Interviewer: The target is a glutaredoxin domain-containing protein: MTEITSITDWKKNIMDSNFLLLITKESCEDCREVERYLENHDYRIDEYDIKKINLDNLESKKLIESMEWIKIEVDYVPFWSLIIDSIRVKSIKGNIELVKEIL

The starting design is an antibody Fv: VH: QVQLVQSGAEVKKPGSSVKVSCKASGGTSNKYVMHWVRQAPGQGLEWMGGIIPKYGKADYNQRFKGRVTITADESTSTAYMELSSLRSEDTAVYYCARRPLGGRNSRVLRYWGQGTLVTVSS VL: DIVMTQTPLSLSVTPGQPASISCRSSQSLVHSKYPTALHWYLQKPGQSPQLLIYFVSNRASGVPDRFSGSGSGTDFTLKISRVEAEDVGVYYCMQQLQALATFGQGTKLEIK

This is the structural model for those sequences.
């Protein structure tokens, strides 16, 4: 699963592809369950690859700080956003079963 | 085969607002992006913004700084562009243009409306 | 923003002669996975823009084969092998690598 850790990587990924963004933390057991599920499904749901931001990855600190919406919207992990045409078009909190609601 | 039909020409005073509609027919998919492009008299084409109607999500050219609002009504297959705080420089023909959503080969504006002339004068 | 620069801005051509229009982007339009989203539009007098060439070199339906597109990276060219009276109008290149589409300034083609 691709992890996005820099502003440069973020800009490249949203320009290059439509994808499902997964936001996680290290202390999140539900996040670990989701990642195990995704490992067995080629890190894809429907037509979308999954790409991750780990809020506890120190390498990603500048990226996370640049994303004001994370501070406002992400009060629960796992957190999902659908990225279409470089736009975060819809988001949902929770486990893998809920992702279909934003597809 | 998609056809885009826009609302008629409008004459507006400075400081007012205009809302232009663009109705799609002949298409069956709700997976598309509707763009708005304007052309001042004797000038080139300027992109204003776009909307993904399935998600209700719009994106805008920063040049307009919150004066433009783009919306869509899926039940009527109609997109709208509203421009507020009108100035004489906003006198232009306003076009809607449409492309399929997603897809690696979808990034091309294939269908254009006939244009809507908006004249801003005192 | 990706700035698109067209040259010339105006072109006067004798019927039957070739024409060439250049389009340069301020940054590379190469995408790692997708075709280069560089398109050409023709706006005939009094009409809305119509797609002429898409993804650099593909002619839209109904476009005569005297029109051709080429180029890569930052440099693109539209050629008309033999200009006809119906070809008058303004030609625009446009990029859609980004969500913000940007157009060249336009090239007005007239018959001499």
């Amino acid at each position: 699963m691709t992890e996005i850790t820099s502003i440069t990587d973020w800009k490249k990924n949203i320009m290059d592809s439509n994808f499902l963004l997964l936001i996680t933390k290290e202390s999140c057991e539900d996040c670990r369950e989701v990642e195990r599920y995704l490992e067995n499904h080629d890190y894809r749901i429907d037509e979308y690859d999954i790409k991750k931001i780990n809020l506890d990855n120190l390498e990603s600190k500048k990226l996370i700080e640049s994303m004001e919406w994370i501070k406002i919207e992400v009060d629960y992990v796992p957190f999902w956003s659908l990225i279409i045409d470089s736009i975060r078009v819809k988001s949902i909190k929770g486990n893998i079963e809920l992702v279909k609601e934003i597809l | 085969q998609v056809q885009l039909v826009q609302s008629g020409a409008e004459v507006k005073k400075p400081g007012s607002s205009v809302k232009v509609s663009c109705k799609a027919s002949g298409g069956t998919s709700n997976k598309y992006v509707m763009h708005w492009v304007r052309q001042a008299p004797g000038q080139g084409l300027e992109w204003m913004g776009g909307i993904i109607p399935k998600y209700g999500k719009a994106d805008y050219n920063q040049r307009f700084k919150g004066r433009v609002t783009i919306t869509a009504d899926e039940s009527t297959s109609t997109a709208y562009m509203e421009l507020s705080s009108l100035r004489s420089e906003d006198t232009a023909v306003y076009y809607c243009a449409r492309r399929p959503l997603g897809g690696r080969n979808s990034r091309v504006l294939r269908y254009w409306g006939q244009g809507t002339l908006v004249t801003v004068s005192s | 923003d990706i700035v698109m620069t067209q040259t010339p801005l105006s072109l006067s051509v004798t019927p039957g002669q070739p024409a060439s229009i250049s389009c340069r982007s301020s940054q590379s339009l190469v995408h790692s996975k997708y075709p280069t989203a560089l398109h050409w539009y023709l706006q005939k007098p009094g009409q809305s823009p119509q797609l002429l060439i898409y993804f650099v070199s593909n002619r839209a339906s109904g476009v005569p084969d005297r029109f051709s597109g080429s180029g890569s990276g930052t440099d693109f060219t539209l050629k008309i092998s033999r200009v006809e009276a119906e070809d008058v109008g303004v030609y625009y290149c446009m990029q859609q690598l980004q969500a913000l589409a940007t157009f060249g300034q336009g090239t007005k083609l007239e018959i001499k």

How does it sit?

Designer: Every structure and binding effect here comes from computation, not measurement. Numbering runs sequentially along each chain. Heavy-chain Tyr55 and Lys57 in CDR-H2 cover a hydrophobic strand surface formed by target Leu82, Ile87 and Val89. In CDR-H3, heavy-chain Arg99 and Arg107 form salt bridges with target Asp85, and heavy-chain Leu101 rests on target Ile84. Light-chain His31, Ser32 and Leu97 meet a helix at target Met15 and Asp16.

Interviewer: What does heavy-chain Arg107→Tyr do?

Designer: The arginine pairs with target Asp85. Computed binding goes down, so the start remains the running best. The mutant has no reliable pose, but tyrosine cannot supply the positive charge, which probably matters.

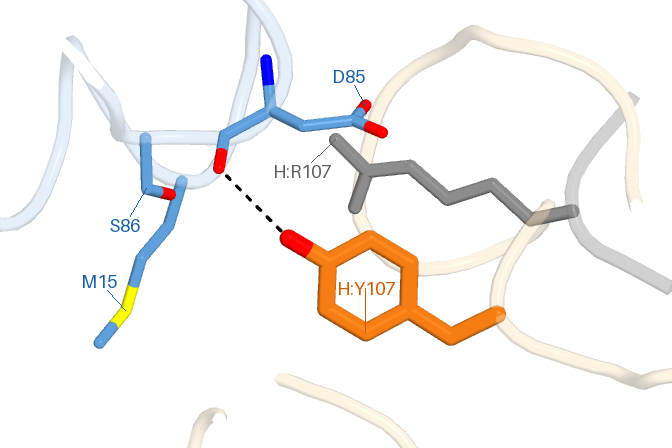
Heavy-chain Arg107→Tyr is shown with target Met15, Asp85 and Ser86, with the old side chain gray, the new one orange and target residues blue. The close-ups each come from a single predicted structure, whose polar contacts are dashed; the text counts only contacts that most of the models share.

Interviewer: And heavy-chain Ile52→Asn/Arg99→Tyr?

Designer: Ile52 grazes target Val89, while Arg99 bridges to target Asp85. The pair is expected to reduce affinity and is dropped. Losing the salt bridge is a plausible cause, though the pose is uncertain and neither replacement is isolated.

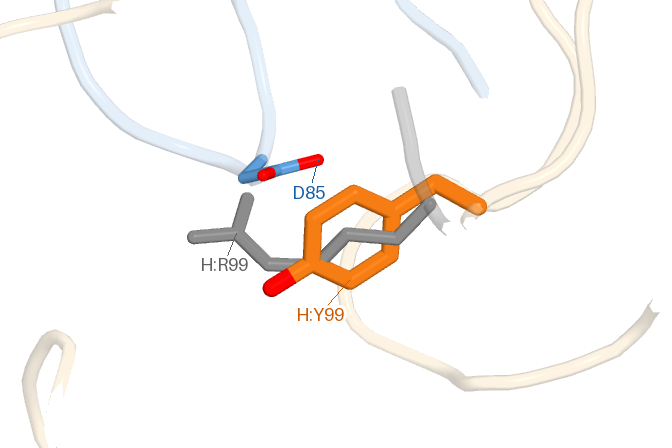
Heavy-chain Arg99→Tyr is shown with target Asp85, the old binder overlaid on the new pose.

Interviewer: What about heavy-chain Arg99→Lys?

Designer: This alters the same partner of target Asp85, and computed binding falls. No dependable pose emerges. Since lysine is also positive, the site seems to need arginine's reach or its broad, hydrogen-bonding guanidinium group.

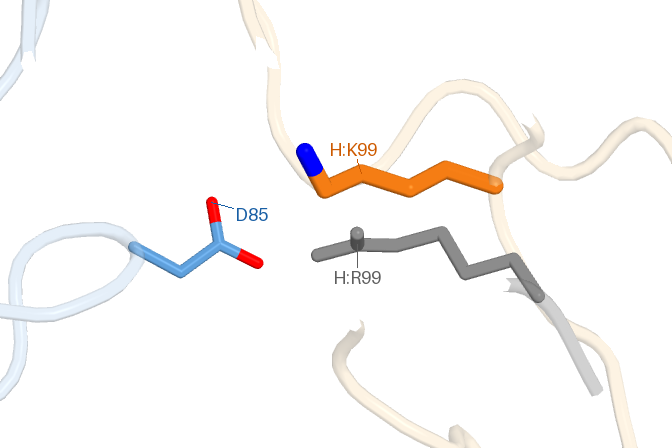
Heavy-chain Arg99→Lys is shown with target Asp85.

Interviewer: How does light-chain His31→Leu/Ala99→Phe fare?

Designer: His31 hydrogen-bonds to the backbone of target Met15 and leans on target Asp16, while Ala99 hardly reaches target Asp85. Computed binding goes up sharply, making this the running best.

Leu31 now lies against target Met15, and Phe99 against target Ile87. Heavy-chain Arg107 gains a hydrogen bond to the target Met15 backbone, and the light-chain Ser32 backbone gains one to target Asp16, although light-chain Lys33 nears the similarly charged target Lys51. Burying more hydrophobic surface probably helps, but neither replacement can take sole credit.

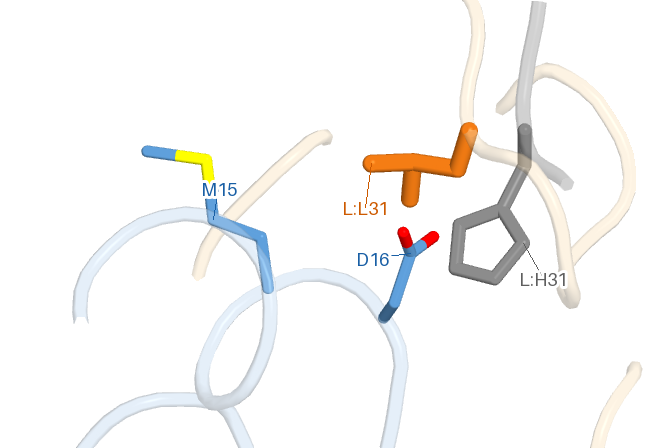
Light-chain His31→Leu is shown with target Met15 and Asp16.

Interviewer: On that background, what does heavy-chain Ile52→Trp do?

Designer: Ile52 only brushes target Ile87 and Val89. The replacement is expected to reduce affinity greatly and is not kept. Tryptophan presses against both and hydrogen-bonds to target Asp85, and light-chain Tyr34 bonds to the target Asp16 backbone. However, heavy-chain Arg107 and light-chain Ser32 lose their hydrogen bonds to the target helix. The bulky ring may shift the antibody, gaining local contacts at the expense of distant ones.

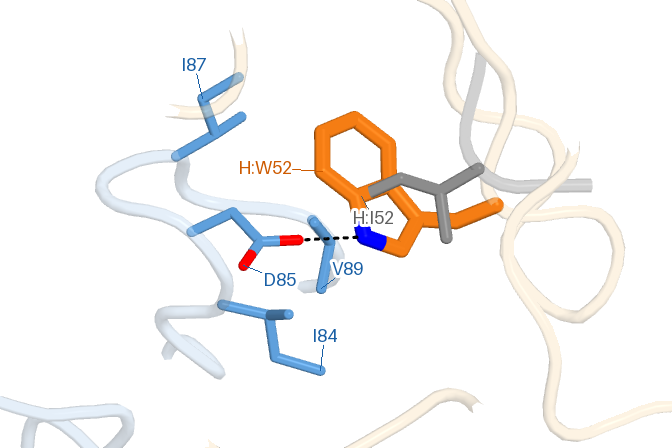
Heavy-chain Ile52→Trp is shown with target Ile84, Asp85, Ile87 and Val89.

Interviewer: And heavy-chain Lys57→Arg?

Designer: Lys57 lies across target Ile87 and Val89. Computed binding is essentially unchanged, so lysine stays. Arginine covers the same residues, suggesting that either long side chain can do this job.

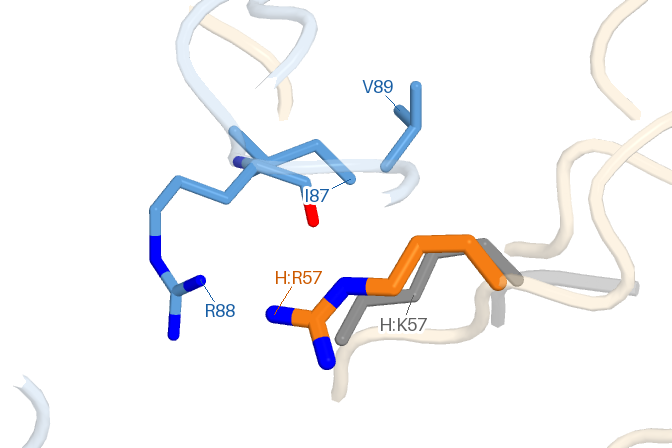
Heavy-chain Lys57→Arg is shown with target Ile87, Arg88 and Val89.

Interviewer: What happens with heavy-chain Tyr55→Ala?

Designer: Tyr55 nestles against target Leu82, Ile84, Val89 and Lys90. Computed binding drops steeply, and the mutant cannot be placed with confidence. A methyl group presumably leaves bare the largely hydrophobic patch that the ring covers.

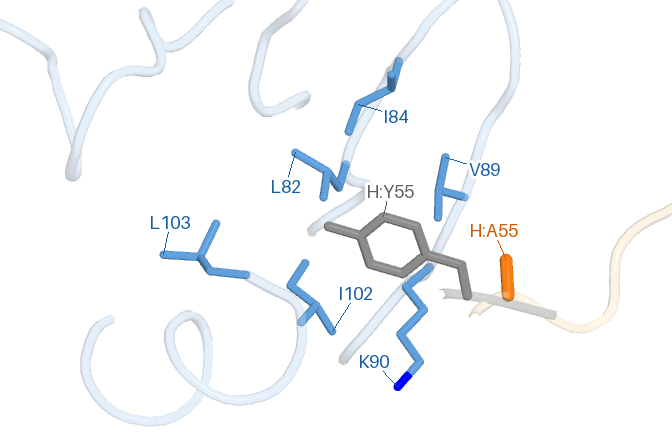
Heavy-chain Tyr55→Ala is shown with target Leu82, Ile84, Val89, Lys90, Ile102 and Leu103.

Interviewer: And heavy-chain Tyr55→Ile/Arg107→Met?

Designer: Tyr55 covers that patch, and Arg107 hydrogen-bonds to the target Met15 backbone. A large reduction in affinity is expected, so both stay. Without a trustworthy pose, I can only infer that isoleucine is a poor substitute for a flat ring, that methionine lacks the needed polar group, or both.

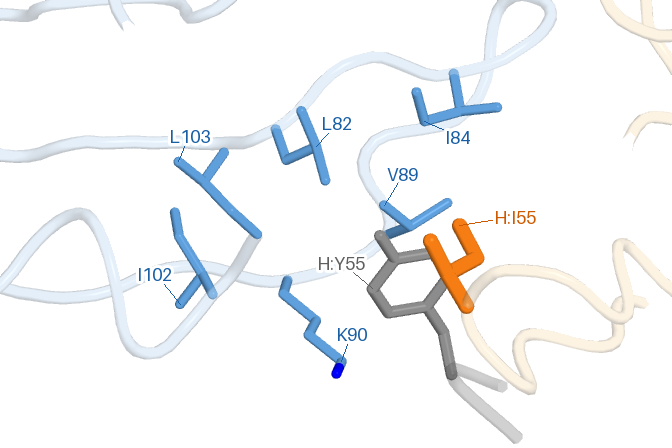
Heavy-chain Tyr55→Ile is shown with target Leu82, Ile84, Val89, Lys90, Ile102 and Leu103.

Interviewer: What about heavy-chain Leu101→Phe/light-chain Leu31→Met?

Designer: These leucines contact target Ile84 and Met15, respectively. Computed binding holds about level, and the running best stands. Phe101 keeps the Ile84 contact, while Met31 only skims the target helix. Heavy-chain Lys31 gains a salt bridge with target Glu47, and light-chain Gln98 loses contact with target Met15, so gains and losses may cancel.

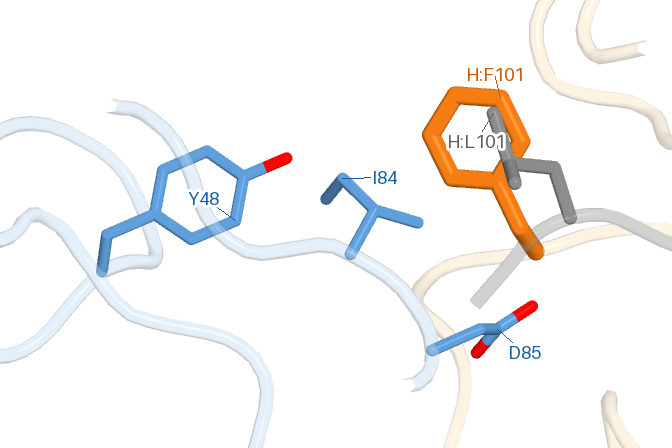
Heavy-chain Leu101→Phe is shown with target Tyr48, Ile84 and Asp85.

Interviewer: How does heavy-chain Arg107→Ile/light-chain Ser32→Lys do?

Designer: Arg107 bonds to the target Met15 backbone, and Ser32 to target Asp16 through both side chain and backbone. Computed binding goes down, and the pair is set aside. Ile107 scarcely meets target Asp85, and Lys32 keeps only the backbone bond. Heavy-chain Arg104 takes over at target Met15, but heavy-chain Leu101 leaves target Ile84. The compensation appears incomplete.

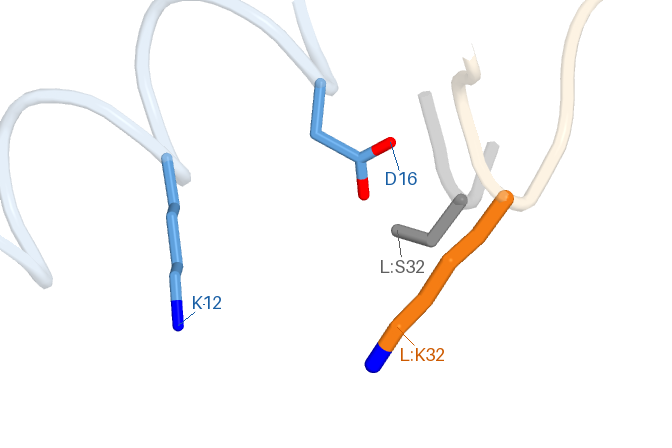
Light-chain Ser32→Lys is shown with target Lys12 and Asp16.

Interviewer: And heavy-chain Lys54→Ser/Tyr55→Asn?

Designer: Lys54 has only glancing contact with target Leu103, whereas Tyr55 covers the strand patch. This is expected to reduce affinity severely. The pose is unreliable, but losing the ring is the likelier cause, given the result with alanine.

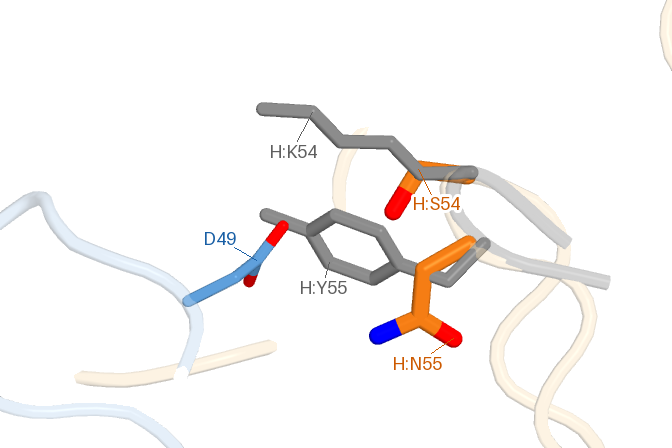
Heavy-chain Lys54→Ser/Tyr55→Asn is shown with target Asp49, the old binder overlaid on the new pose.

Interviewer: What does heavy-chain Arg107→Pro/light-chain Leu31→Asp do?

Designer: Both old residues engage target Met15, arginine by a hydrogen bond and leucine by nonpolar contact. Computed binding plunges, and no convincing pose results. Proline may distort CDR-H3, while aspartate would bring negative charge toward a greasy methionine and the acidic target Asp16.

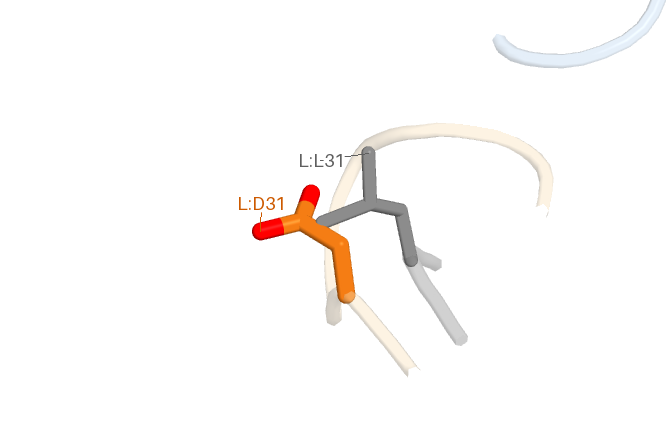
Light-chain Leu31→Asp is shown with the old binder overlaid on the new pose and no target residue close enough to draw.

Interviewer: And light-chain Gln98→Gly?

Designer: Gln98 rests against target Met15. The replacement is expected to enhance affinity and joins the running best. Glycine itself makes little contact, but neighbouring light-chain Phe99 now meets target Asp85 and hydrogen-bonds through its backbone to target Ser86. In this setting, added flexibility may let CDR-L3 settle against the target loop.

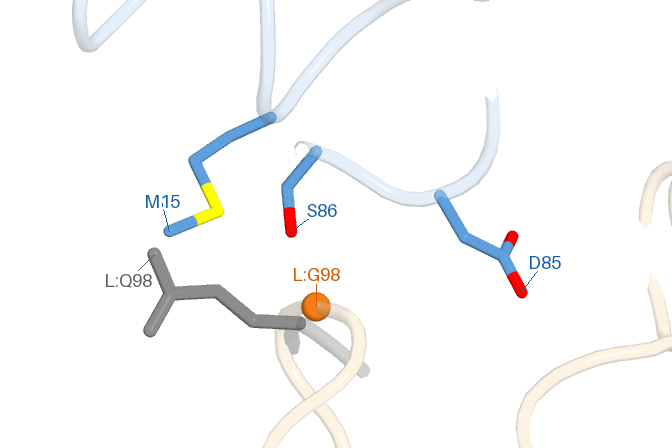
Light-chain Gln98→Gly is shown with target Met15, Asp85 and Ser86.

Interviewer: What about light-chain Tyr34→Arg/Leu97→Ile?

Designer: Tyr34 leans on target Asp16, and Leu97 on target Met15. Computed binding goes up, and both replacements carry forward. The new residues preserve those contacts, and Arg34 adds a hydrogen bond to the target Met15 backbone. Heavy-chain Leu101 gains contact with target Asp85 as light-chain Phe99 loses it. A positive hydrogen-bond donor plausibly suits this acidic spot on the helix, though isoleucine may also contribute.

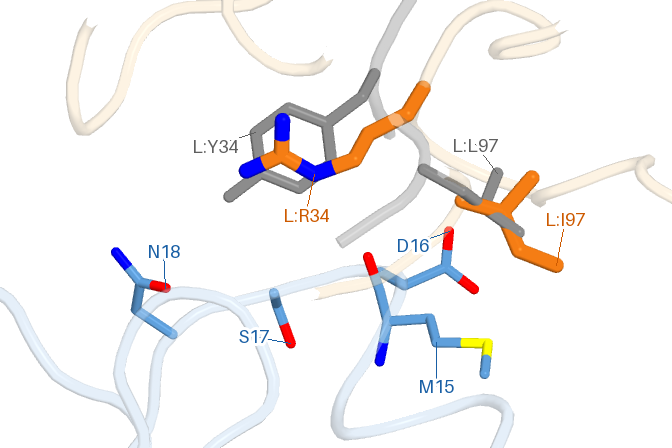
Light-chain Tyr34→Arg/Leu97→Ile is shown with target Met15, Asp16, Ser17 and Asn18.

Interviewer: What happens with light-chain Gly98→Gln?

Designer: Gly98 lightly touches target Met15 and Ser86. Computed binding hardly moves, so glycine stays. Glutamine regains its contact with target Met15. Glycine's earlier advantage apparently depends on the surrounding residues, and the contacts do not explain why.

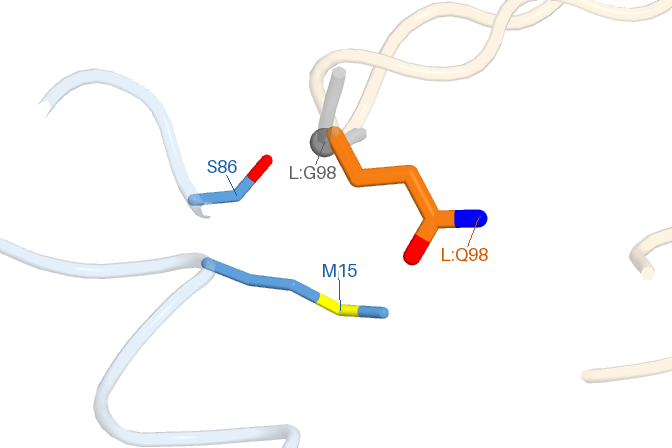
Light-chain Gly98→Gln is shown with target Met15 and Ser86.

Interviewer: And heavy-chain Leu101→Gly?

Designer: Leu101 sits against target Asp85. Removing its side chain is expected to reduce affinity, so leucine remains. Glycine makes no lasting target contact, which suggests that some bulk is useful beside this loop.

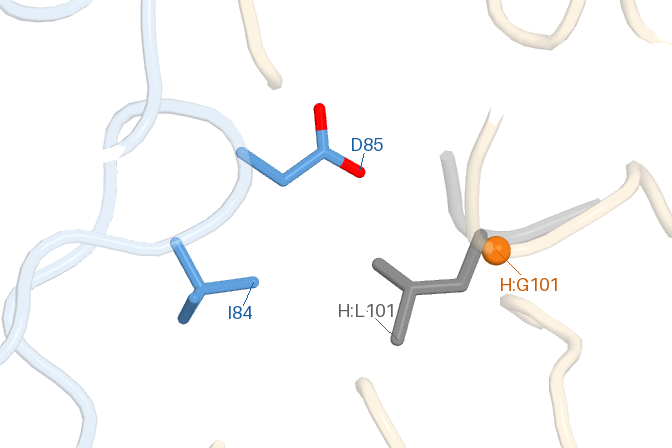
Heavy-chain Leu101→Gly is shown with target Ile84 and Asp85.

Interviewer: How does light-chain Arg34→Tyr/Phe99→Arg fare?

Designer: Arg34 bonds to the target Met15 backbone and touches target Asp16, while Phe99 covers target Ile87. Computed binding goes down sharply, and neither replacement is kept. Tyr34 contacts target Asp16 and Ser17 without that hydrogen bond, and light-chain Arg99 puts a charged side chain on hydrophobic target Ile87. Despite new polar contacts from CDR-L1, target Asp85 loses its contact with heavy-chain Leu101 and its salt bridge with heavy-chain Arg107. These costs probably add up.

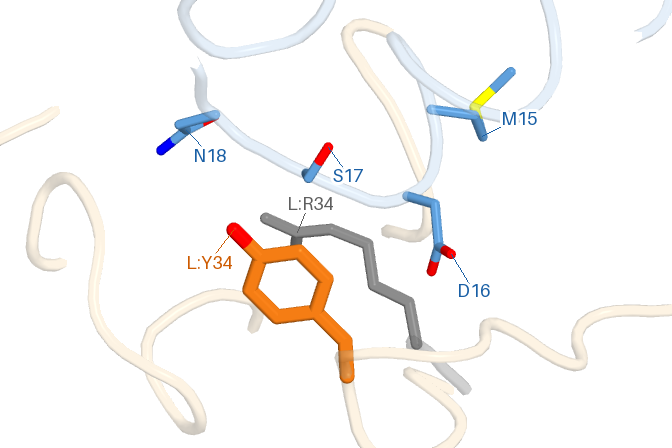
Light-chain Arg34→Tyr is shown with target Met15, Asp16, Ser17 and Asn18.

Interviewer: Which design comes out best overall?

Designer: The one carrying light-chain His31→Leu/Tyr34→Arg/Leu97→Ile/Gln98→Gly/Ala99→Phe, with the heavy chain unchanged. Its computed binding is far above the start's, and its interface is confidently predicted.

Its sequence is: VH: QVQLVQSGAEVKKPGSSVKVSCKASGGTSNKYVMHWVRQAPGQGLEWMGGIIPKYGKADYNQRFKGRVTITADESTSTAYMELSSLRSEDTAVYYCARRPLGGRNSRVLRYWGQGTLVTVSS VL: DIVMTQTPLSLSVTPGQPASISCRSSQSLVLSKRPTALHWYLQKPGQSPQLLIYFVSNRASGVPDRFSGSGSGTDFTLKISRVEAEDVGVYYCMQQIGFLATFGQGTKLEIK

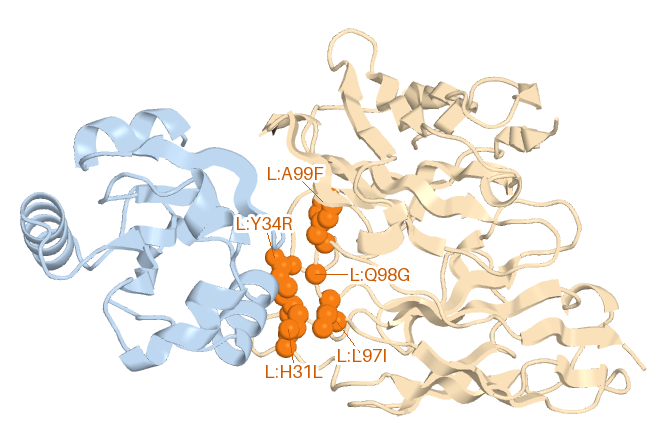
The whole final complex is shown with the target pale blue, the binder pale orange and side chains that differ from the start as orange spheres.

Interviewer: So what does this target want from a binder?

Designer: On the target's strands, the predictions favor aromatic cover, with heavy-chain Tyr55 over target Leu82, Ile84 and Val89, and light-chain Phe99 over target Ile87. At target Asp85, they favor arginines at heavy-chain 99 and 107, with a sizeable hydrophobic residue at heavy-chain 101. Around target Met15 and Asp16, they favor aliphatic side chains at light-chain 31 and 97, plus hydrogen bonds from light-chain Ser32 and Arg34 and heavy-chain Arg107. These light-chain preferences rest on paired replacements, so individual contributions are less certain.

Heavy-chain 57 accepts lysine or arginine, and light-chain 98 accepts glycine or glutamine in the final background. The predictions argue against removing the ring at heavy-chain 55, crowding heavy-chain 52 with tryptophan, stripping heavy-chain 101 to glycine, or assuming lysine can stand in for heavy-chain Arg99. More tentatively, they also disfavor aspartate at light-chain 31 and arginine at light-chain 99, where the target presents hydrophobic side chains.